Scientist: The target is a polymer-forming cytoskeletal protein from Alphaproteobacteria.

Target sequence: MSEITYISKEVSVEGVLEADDLKVVVAGSFSGNINANEVILEEGSRFDGEVDARIIVIEGELKGKVKSYQLKVSETARVDGELQTNSIEVASGAEIAGSISRVS

Starting nanobody sequence: QVQLQESGGGLVQAGDSLRLSCAASGRTISDYNMGWFRQAPGKEREFVAASFGFTAYADSVKGRFTISRNNAKNTVYLQMNSLKPEDTAVYYCVAADPRRLISISDENDYYYWGQGTQVTVSS

Folding the sequences together gives this model.
Amino acid sequence: MSEITYISKEVSVEGVLEADDLKVVVAGSFSGNINANEVILEEGSRFDGEVDARIIVIEGELKGKVKSYQLKVSETARVDGELQTNSIEVASGAEIAGSISRVS
Amino acid sequence: QVQLQESGGGLVQAGDSLRLSCAASGRTISDYNMGWFRQAPGKEREFVAASFGFTAYADSVKGRFTISRNNAKNTVYLQMNSLKPEDTAVYYCVAADPRRLISISDENDYYYWGQGTQVTVSS
Repeated sequence: MSEITYISKEVSVEGVLEADDLKVVVAGSFSGNINANEVILEEGSRFDGEVDARIIVIEGELKGKVKSYQLKVSETARVDGELQTNSIEVASGAEIAGSISRVS
Repeated sequence: QVQLQESGGGLVQAGDSLRLSCAASGRTISDYNMGWFRQAPGKEREFVAASFGFTAYADSVKGRFTISRNNAKNTVYLQMNSLKPEDTAVYYCVAADPRRLISISDENDYYYWGQGTQVTVSS
């Protein structure tokens, strides 16, 4: 189990990040799976894969799947994939392609 | 309590490959986030690669370098392909306690450092 909570710009990670109780901030690139309590994909970040967390905030690019209880898609976000969440907030300016479904 | 010794550095030409090794003693590498940093002449240390359940690379080496482990030999490797003159540096093997590593690319989160091995890539 890792305590890694920050992936900086100019860093690319591949694999599975298990951070069950933690808040993970991605400023760089990630390909694979993240499981955490909170995940923030910062503006400029690129994520390809599956992210599973209680709270997810997307400010960057995401391709793949999201599973959350609460999802915020910020004005800078570019999302292509499947979004499964209990509640969603989408800011004006966000781009979403794909599907959104409620899981309750 | 972890001692790290790098080997495998040397002088090569651009386009060549080189494999660095890092032998660890004192404790098993399976308990640590293992990685590599490098420092080119006149520059600050920079993150190269790390491994613990996942792999991470600096964008400047992604696709050319591969980090790997052999737990039975307590050794970490850095396979460096398609080397460029810009890869010229002293390469350091590093280790961090997974409970203290917050940012994978922050040199201050790695408490154990080898002495370094010189890699020189001529054009």

All structures and binding effects here are computed estimates that await experimental confirmation.

Up, down, or flat: binding after the binder mutation S105T?

Colleague: Far down, by prediction. Numbering each chain sequentially, S105 lies in the binder's CDR3 loop and hydrogen-bonds to target S8. Threonine keeps the hydroxyl, yet this candidate has no reliable bound structure, so contacts can't explain the drop. The starting sequence remains our template, the best design so far.

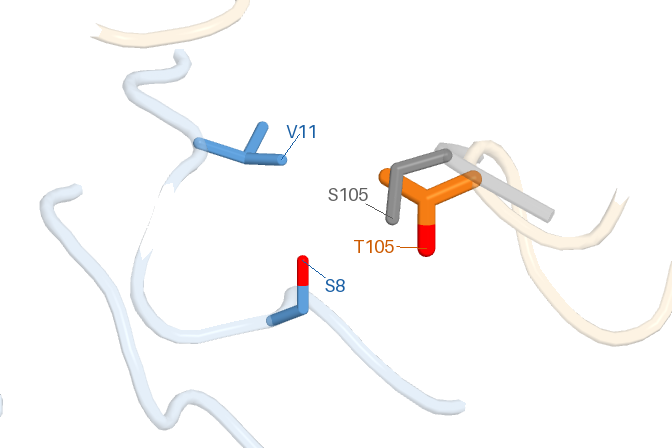
S105T beside target S8 and V11, with the old side chain gray, the new one orange and target residues blue. These views use one predicted model apiece and draw its polar contacts as dashes; the text counts only contacts that most of the models share.

Scientist: Could A56E with P98N give the binder a tighter hold?

Colleague: No, a much looser predicted hold. A56 in CDR2 rests against target V13, while P98 in CDR3 only grazes target E3. The candidate can't be placed with confidence. A carboxylate against valine is a plausible cause, though the two mutations aren't separated.

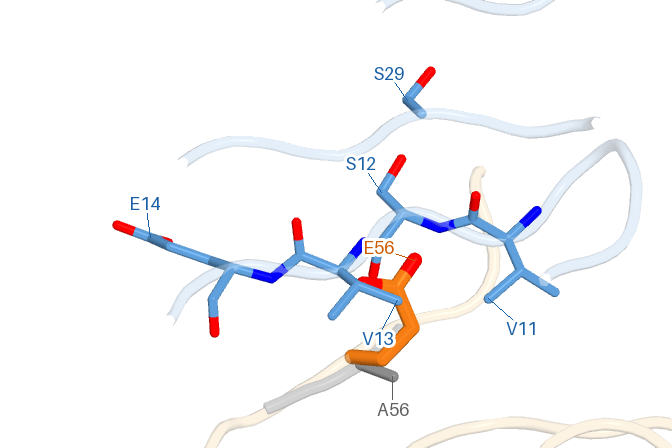
A56E laid onto the template's pose, near target V11, S12, V13 and E14.

Scientist: Tell me if F54H compromises binding.

Colleague: Yes, predicted binding is badly compromised. F54 in CDR2 lies against target I4, V13 and L17, all hydrophobic. With histidine, no convincing complex emerges, perhaps because its polar ring gives up water there without finding a hydrogen-bond partner.

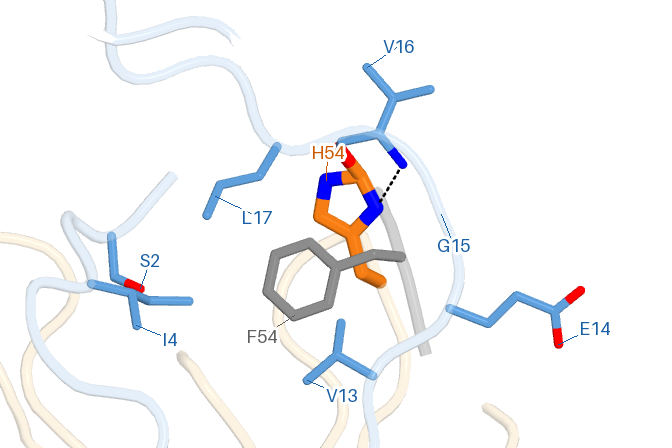
F54H among target residues including I4, V13 and L17.

Scientist: What's the expected outcome of Y57V with I102P, relative to the template?

Colleague: Likely comparable. Position 57 in CDR2 pairs with target S12 backbone to backbone, which valine also does. In CDR3, proline gives up I102's backbone hydrogen bonds to target T5 and Y6, and binder S103 comes off Y6. New packing of binder F54 on target V16 and binder L101 on target T5 may compensate. The template stays.

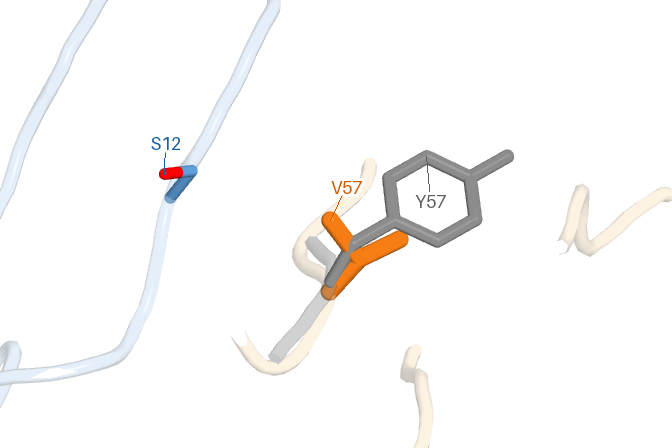
Y57V beside target S12.

Scientist: Suppose P98T and R99K go in. What happens to binding?

Colleague: Predicted binding stays put, so neither is kept. Both CDR3 residues only brush target E3. Lysine preserves that touch and the positive charge, while threonine has no lasting contact. Packing shifts a little elsewhere, but these side chains seem peripheral.

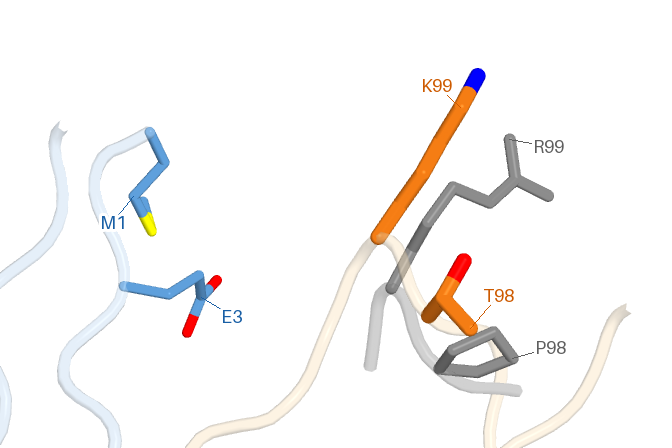
R99K and P98T near target M1 and E3.

Scientist: Up, down, or flat after F54N, D59G and L101P?

Colleague: Sharply down in the prediction, with no dependable pose. In the template, F54 covers the hydrophobic patch, L101 in CDR3 meets target I4, and D59 in CDR2 hydrogen-bonds to target E10 and S12. Asparagine adds polarity, glycine removes a side chain and proline restricts the backbone. Any of them could contribute.

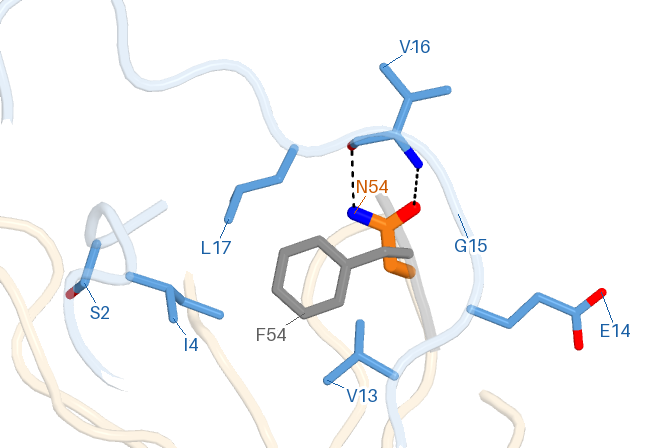
F54N near target I4, V13 and L17.

Scientist: Could S105W tighten the hold?

Colleague: No, the modelled hold is far looser, and the binder's placement becomes uncertain. Tryptophan removes the hydroxyl available to target S8 and puts a large double ring beside that target loop, where it may not fit.

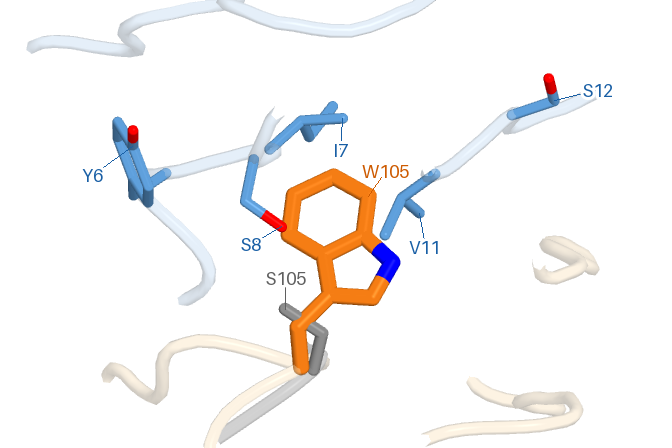
S105W laid onto the template's pose, near target Y6, I7, S8 and V11.

Scientist: Does P98M compromise binding?

Colleague: No, predicted binding is intact, though no better. Proline's faint touch on target E3 disappears, and methionine finds no steady partner. That suggests neither the touch nor proline's rigidity is needed here.

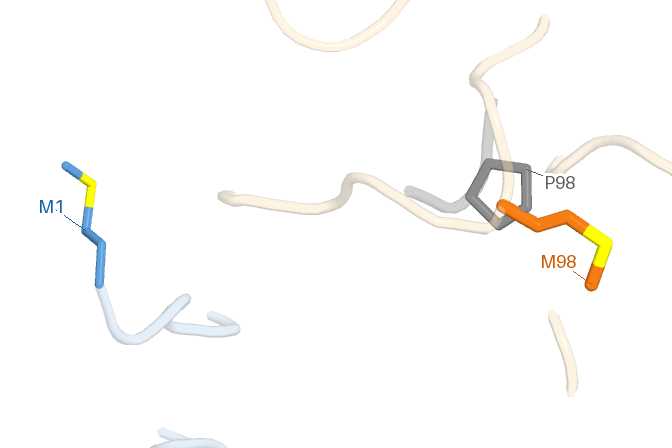
P98M near target M1.

Scientist: Give me the expected outcome of Y57R with P98F.

Colleague: Likely comparable to the template, which stays. Arginine retains the backbone bond to target S12, as valine does, so the main chain seems to be what counts at 57. Phenylalanine at 98 makes no persistent contact, and binder A56 loses its packing against target V13 without evident cost.

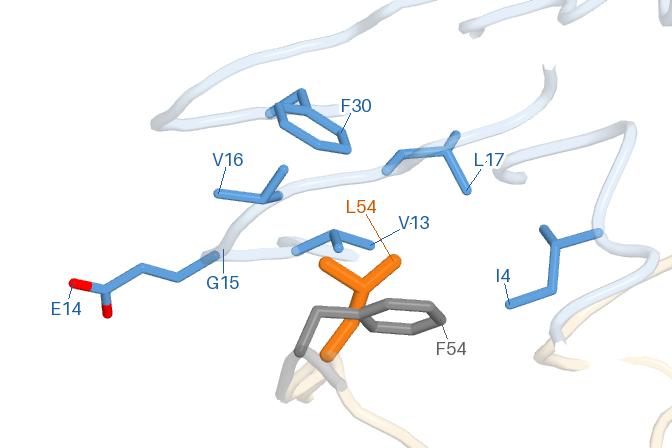
Y57R beside target S12 and E14.

Scientist: What happens to binding if I introduce F54L?

Colleague: It's predicted to stay put, so the template does too. Leucine keeps target V13 and L17, leaves I4 and picks up G15 and V16, while binder S103 loses its packing on target Y6. Apparently a nonpolar side chain serves here without being aromatic.

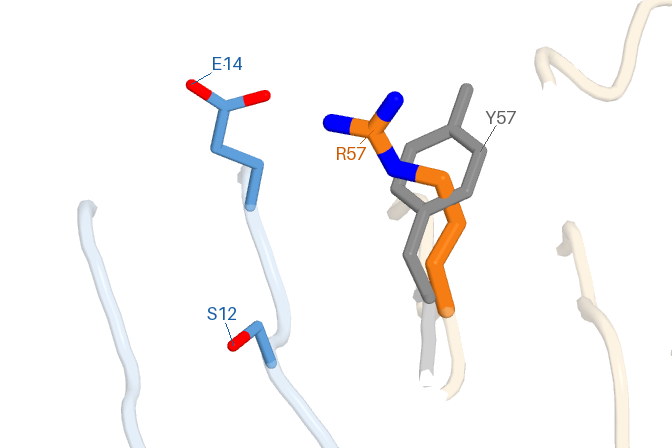
F54L with target I4, V13, G15, V16 and L17.

Scientist: Up, down, or flat: binding after F54A?

Colleague: Up, by prediction, and this candidate becomes the template. Alanine gives up the ring's contacts with target I4, V13 and L17 and sits against G15. Fewer contacts don't explain a gain. Possibly a small nonpolar group lets CDR2 settle against the target more easily, without the bulk of leucine or the polarity of histidine and asparagine.

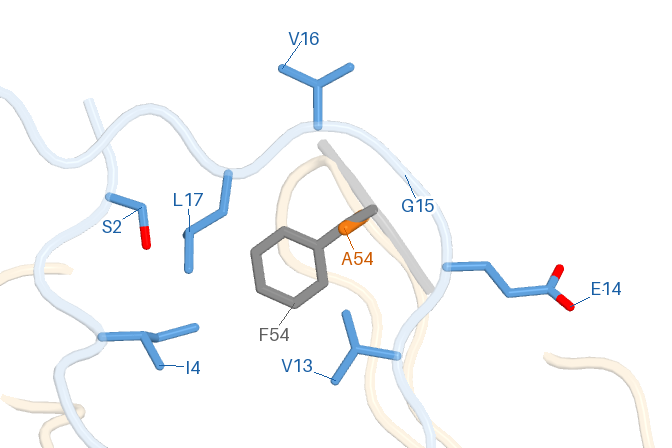
F54A near target G15, I4, V13 and L17.

Scientist: Could A56G with I104R give a tighter hold?

Colleague: No, a looser one is expected. Position 56 only skims target S12 and V13 as either residue. I104 in CDR3 packs against target I4, whereas arginine merely brushes Y6. Trading a hydrophobic contact for a charge may be the cost, or glycine may loosen CDR2. Binder F52 gains contact with target L17, but neither mutation is kept.

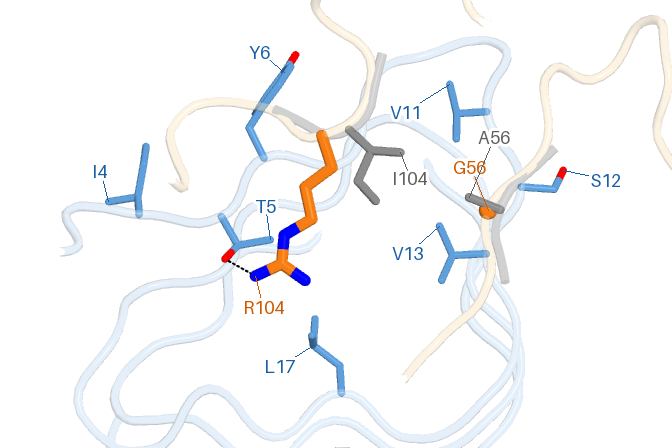
I104R and A56G with target I4, Y6, S12 and V13.

Scientist: Tell me if L101P with I104T compromises binding.

Colleague: It doesn't; it strengthens predicted binding, and both join the template. Both old side chains lean on target I4. Now P101 meets target T5, while T104 keeps target I4, adds I7 and hydrogen-bonds to the backbone of Y6. Binder I102 gains a backbone bond to target E3, and binder F52 reaches target L17. Threonine offers both a methyl and a hydroxyl, and proline may steady the loop, but the credit belongs to the pair.

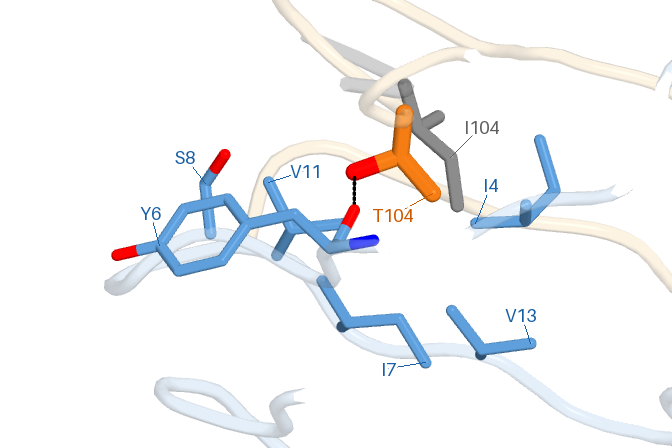
I104T beside target I4, Y6, I7 and S8.

Scientist: How are A56T and P98N expected to compare with this template?

Colleague: Likely much impaired, with no trustworthy pose. A56 lightly touches target V11, S12 and V13, and P98 grazes target M1 and S2. A branched side chain may crowd the target strand at 56. However, P98N also accompanies A56E, so I can't exclude the asparagine.

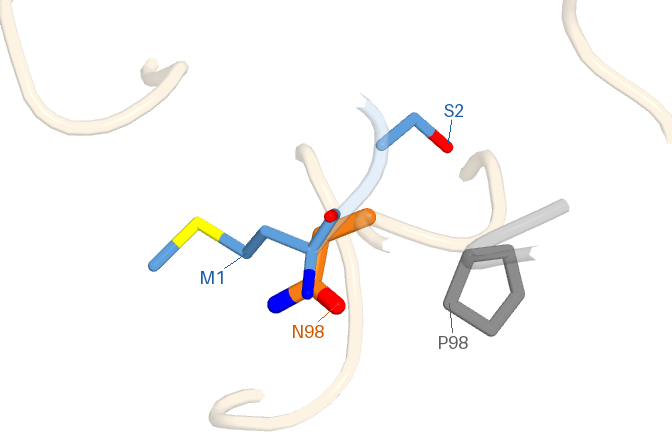
P98N laid onto the template's pose, near target M1 and S2.

Scientist: Say I introduce A56I and S103G. What happens?

Colleague: Computed binding decreases greatly, and no clear bound arrangement emerges. Glycine removes the CDR3 side chain that rests on target Y6, and isoleucine adds bulk beside target V11 through V13. Every candidate that enlarges A56 fares badly, which suggests limited room, although each carries a second mutation.

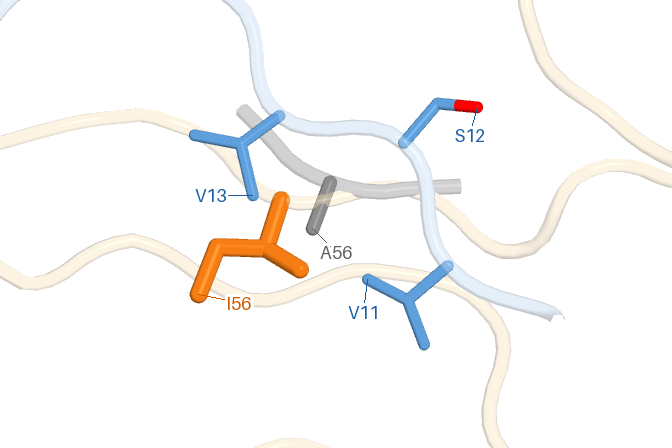
A56I beside target V11, S12 and V13.

Scientist: Up, down, or flat with N33F and F52W?

Colleague: Down, in the prediction. In CDR1, phenylalanine turns N33's light touch on target I4 into packing. In CDR2, F52 covers target I4, V13 and L17, and tryptophan loses L17. Hydrogen bonds from CDR3 also rearrange, with gains at target S2 and S8 and losses at T5 and Y6. The two larger rings may disturb the fit, and the template stays.

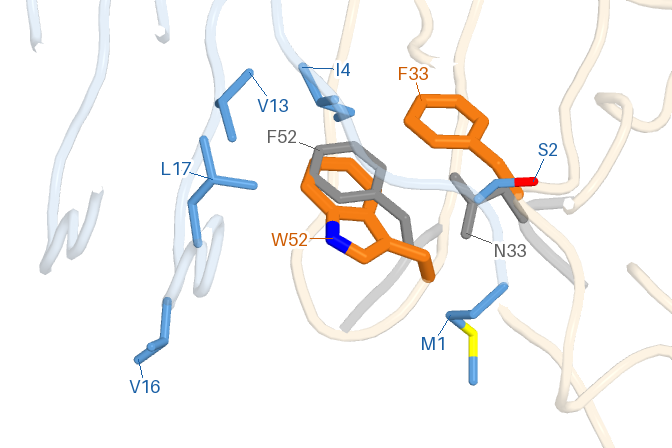
F52W and N33F near target I4, V13 and L17.

Scientist: Could I29L, T55F and S105T tighten the hold?

Colleague: No, the predicted hold is looser. Position 29 in CDR1 has no steady contact either way, and 55 in CDR2 keeps its backbone bond to target E14. T105 hydrogen-bonds to target S8 and packs against it, so threonine can be accommodated in this setting. But binder F52 and I102 lose their packing on target I4, and I102 loses its bond to target E3. Which mutation is responsible is unclear.

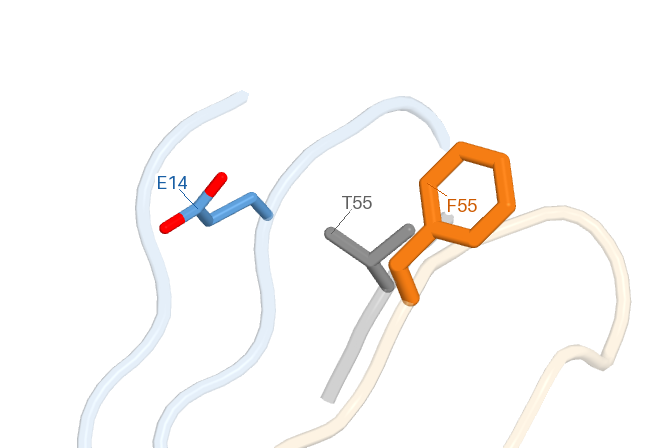
T55F beside target E14.

Scientist: Tell me if T55F, P98K and I102P compromise binding.

Colleague: They don't; they strengthen it in the prediction, and all are kept. F55 preserves the backbone bond to target E14, and K98 loses proline's faint touch on target M1 and S2. P102, lacking a backbone NH, gives up I102's bonds to target E3 and T5, along with its packing on I4. The pose shifts: binder P101 now hydrogen-bonds to target T5 and meets L17, and binder D59 reaches target V11, while binder F52 and T104 leave target I4. Adjacent prolines may set CDR3 in a favorable shape, but no mutation is isolated.

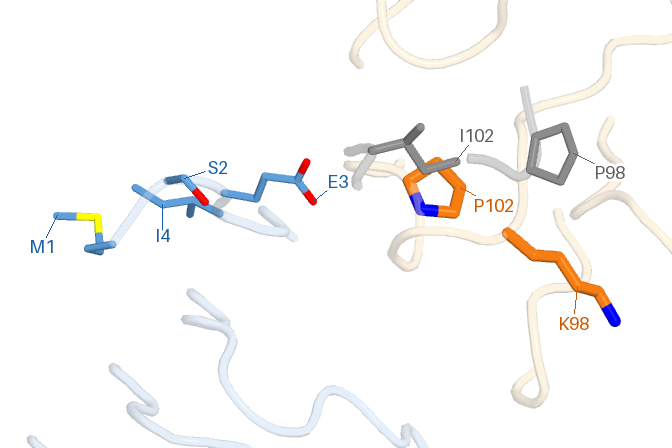
I102P and P98K near target M1, S2, E3 and I4.

Scientist: Which design comes out best overall?

Colleague: The one carrying F54A, T55F, P98K, L101P, I102P and I104T. Its predicted binding is far better than the starting nanobody's, and its interface is modelled with confidence.

Final sequence: QVQLQESGGGLVQAGDSLRLSCAASGRTISDYNMGWFRQAPGKEREFVAASFGAFAYADSVKGRFTISRNNAKNTVYLQMNSLKPEDTAVYYCVAADKRRPPSTSDENDYYYWGQGTQVTVSS

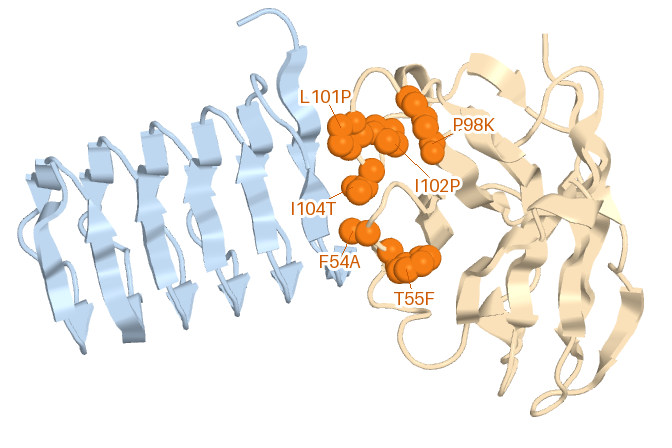
The final complex, with the target pale blue, the binder pale orange and side chains that differ from the start as orange spheres.

Scientist: So what does this target want from a binder?

Colleague: The predictions favor backbone pairing along two stretches of the target, supported by modest hydrophobic packing. Binder positions 55, 57 and 59 pair with target E14, S12 and E10, and the bonds at 55 and 57 survive very different side chains. D59 also hydrogen-bonds to target S12, while framework F47 and K62 rest on target V11 and S12. Phenylalanine at 52 covers target V13 and L17, and alanine is the favored residue at both 54 and 56.

In CDR3, the predictions favor prolines at 101 and 102, each gained alongside other mutations, followed by small hydroxyl-bearing residues. S103, T104 and S105 together hydrogen-bond to target I4, Y6 and S8. Binder R100 adds a bond to the backbone of target I4 and rests on L22, while position 98 accepts varied side chains.

The clearest things to avoid are histidine at 54 and tryptophan or threonine at 105, each predicted to be damaging alone. Asparagine at 54 or 98, larger residues at 56, glycine at 59 or 103, arginine at 104 and extra aromatic bulk at 33 and 52 also look unfavorable, though that evidence comes only from combined mutations.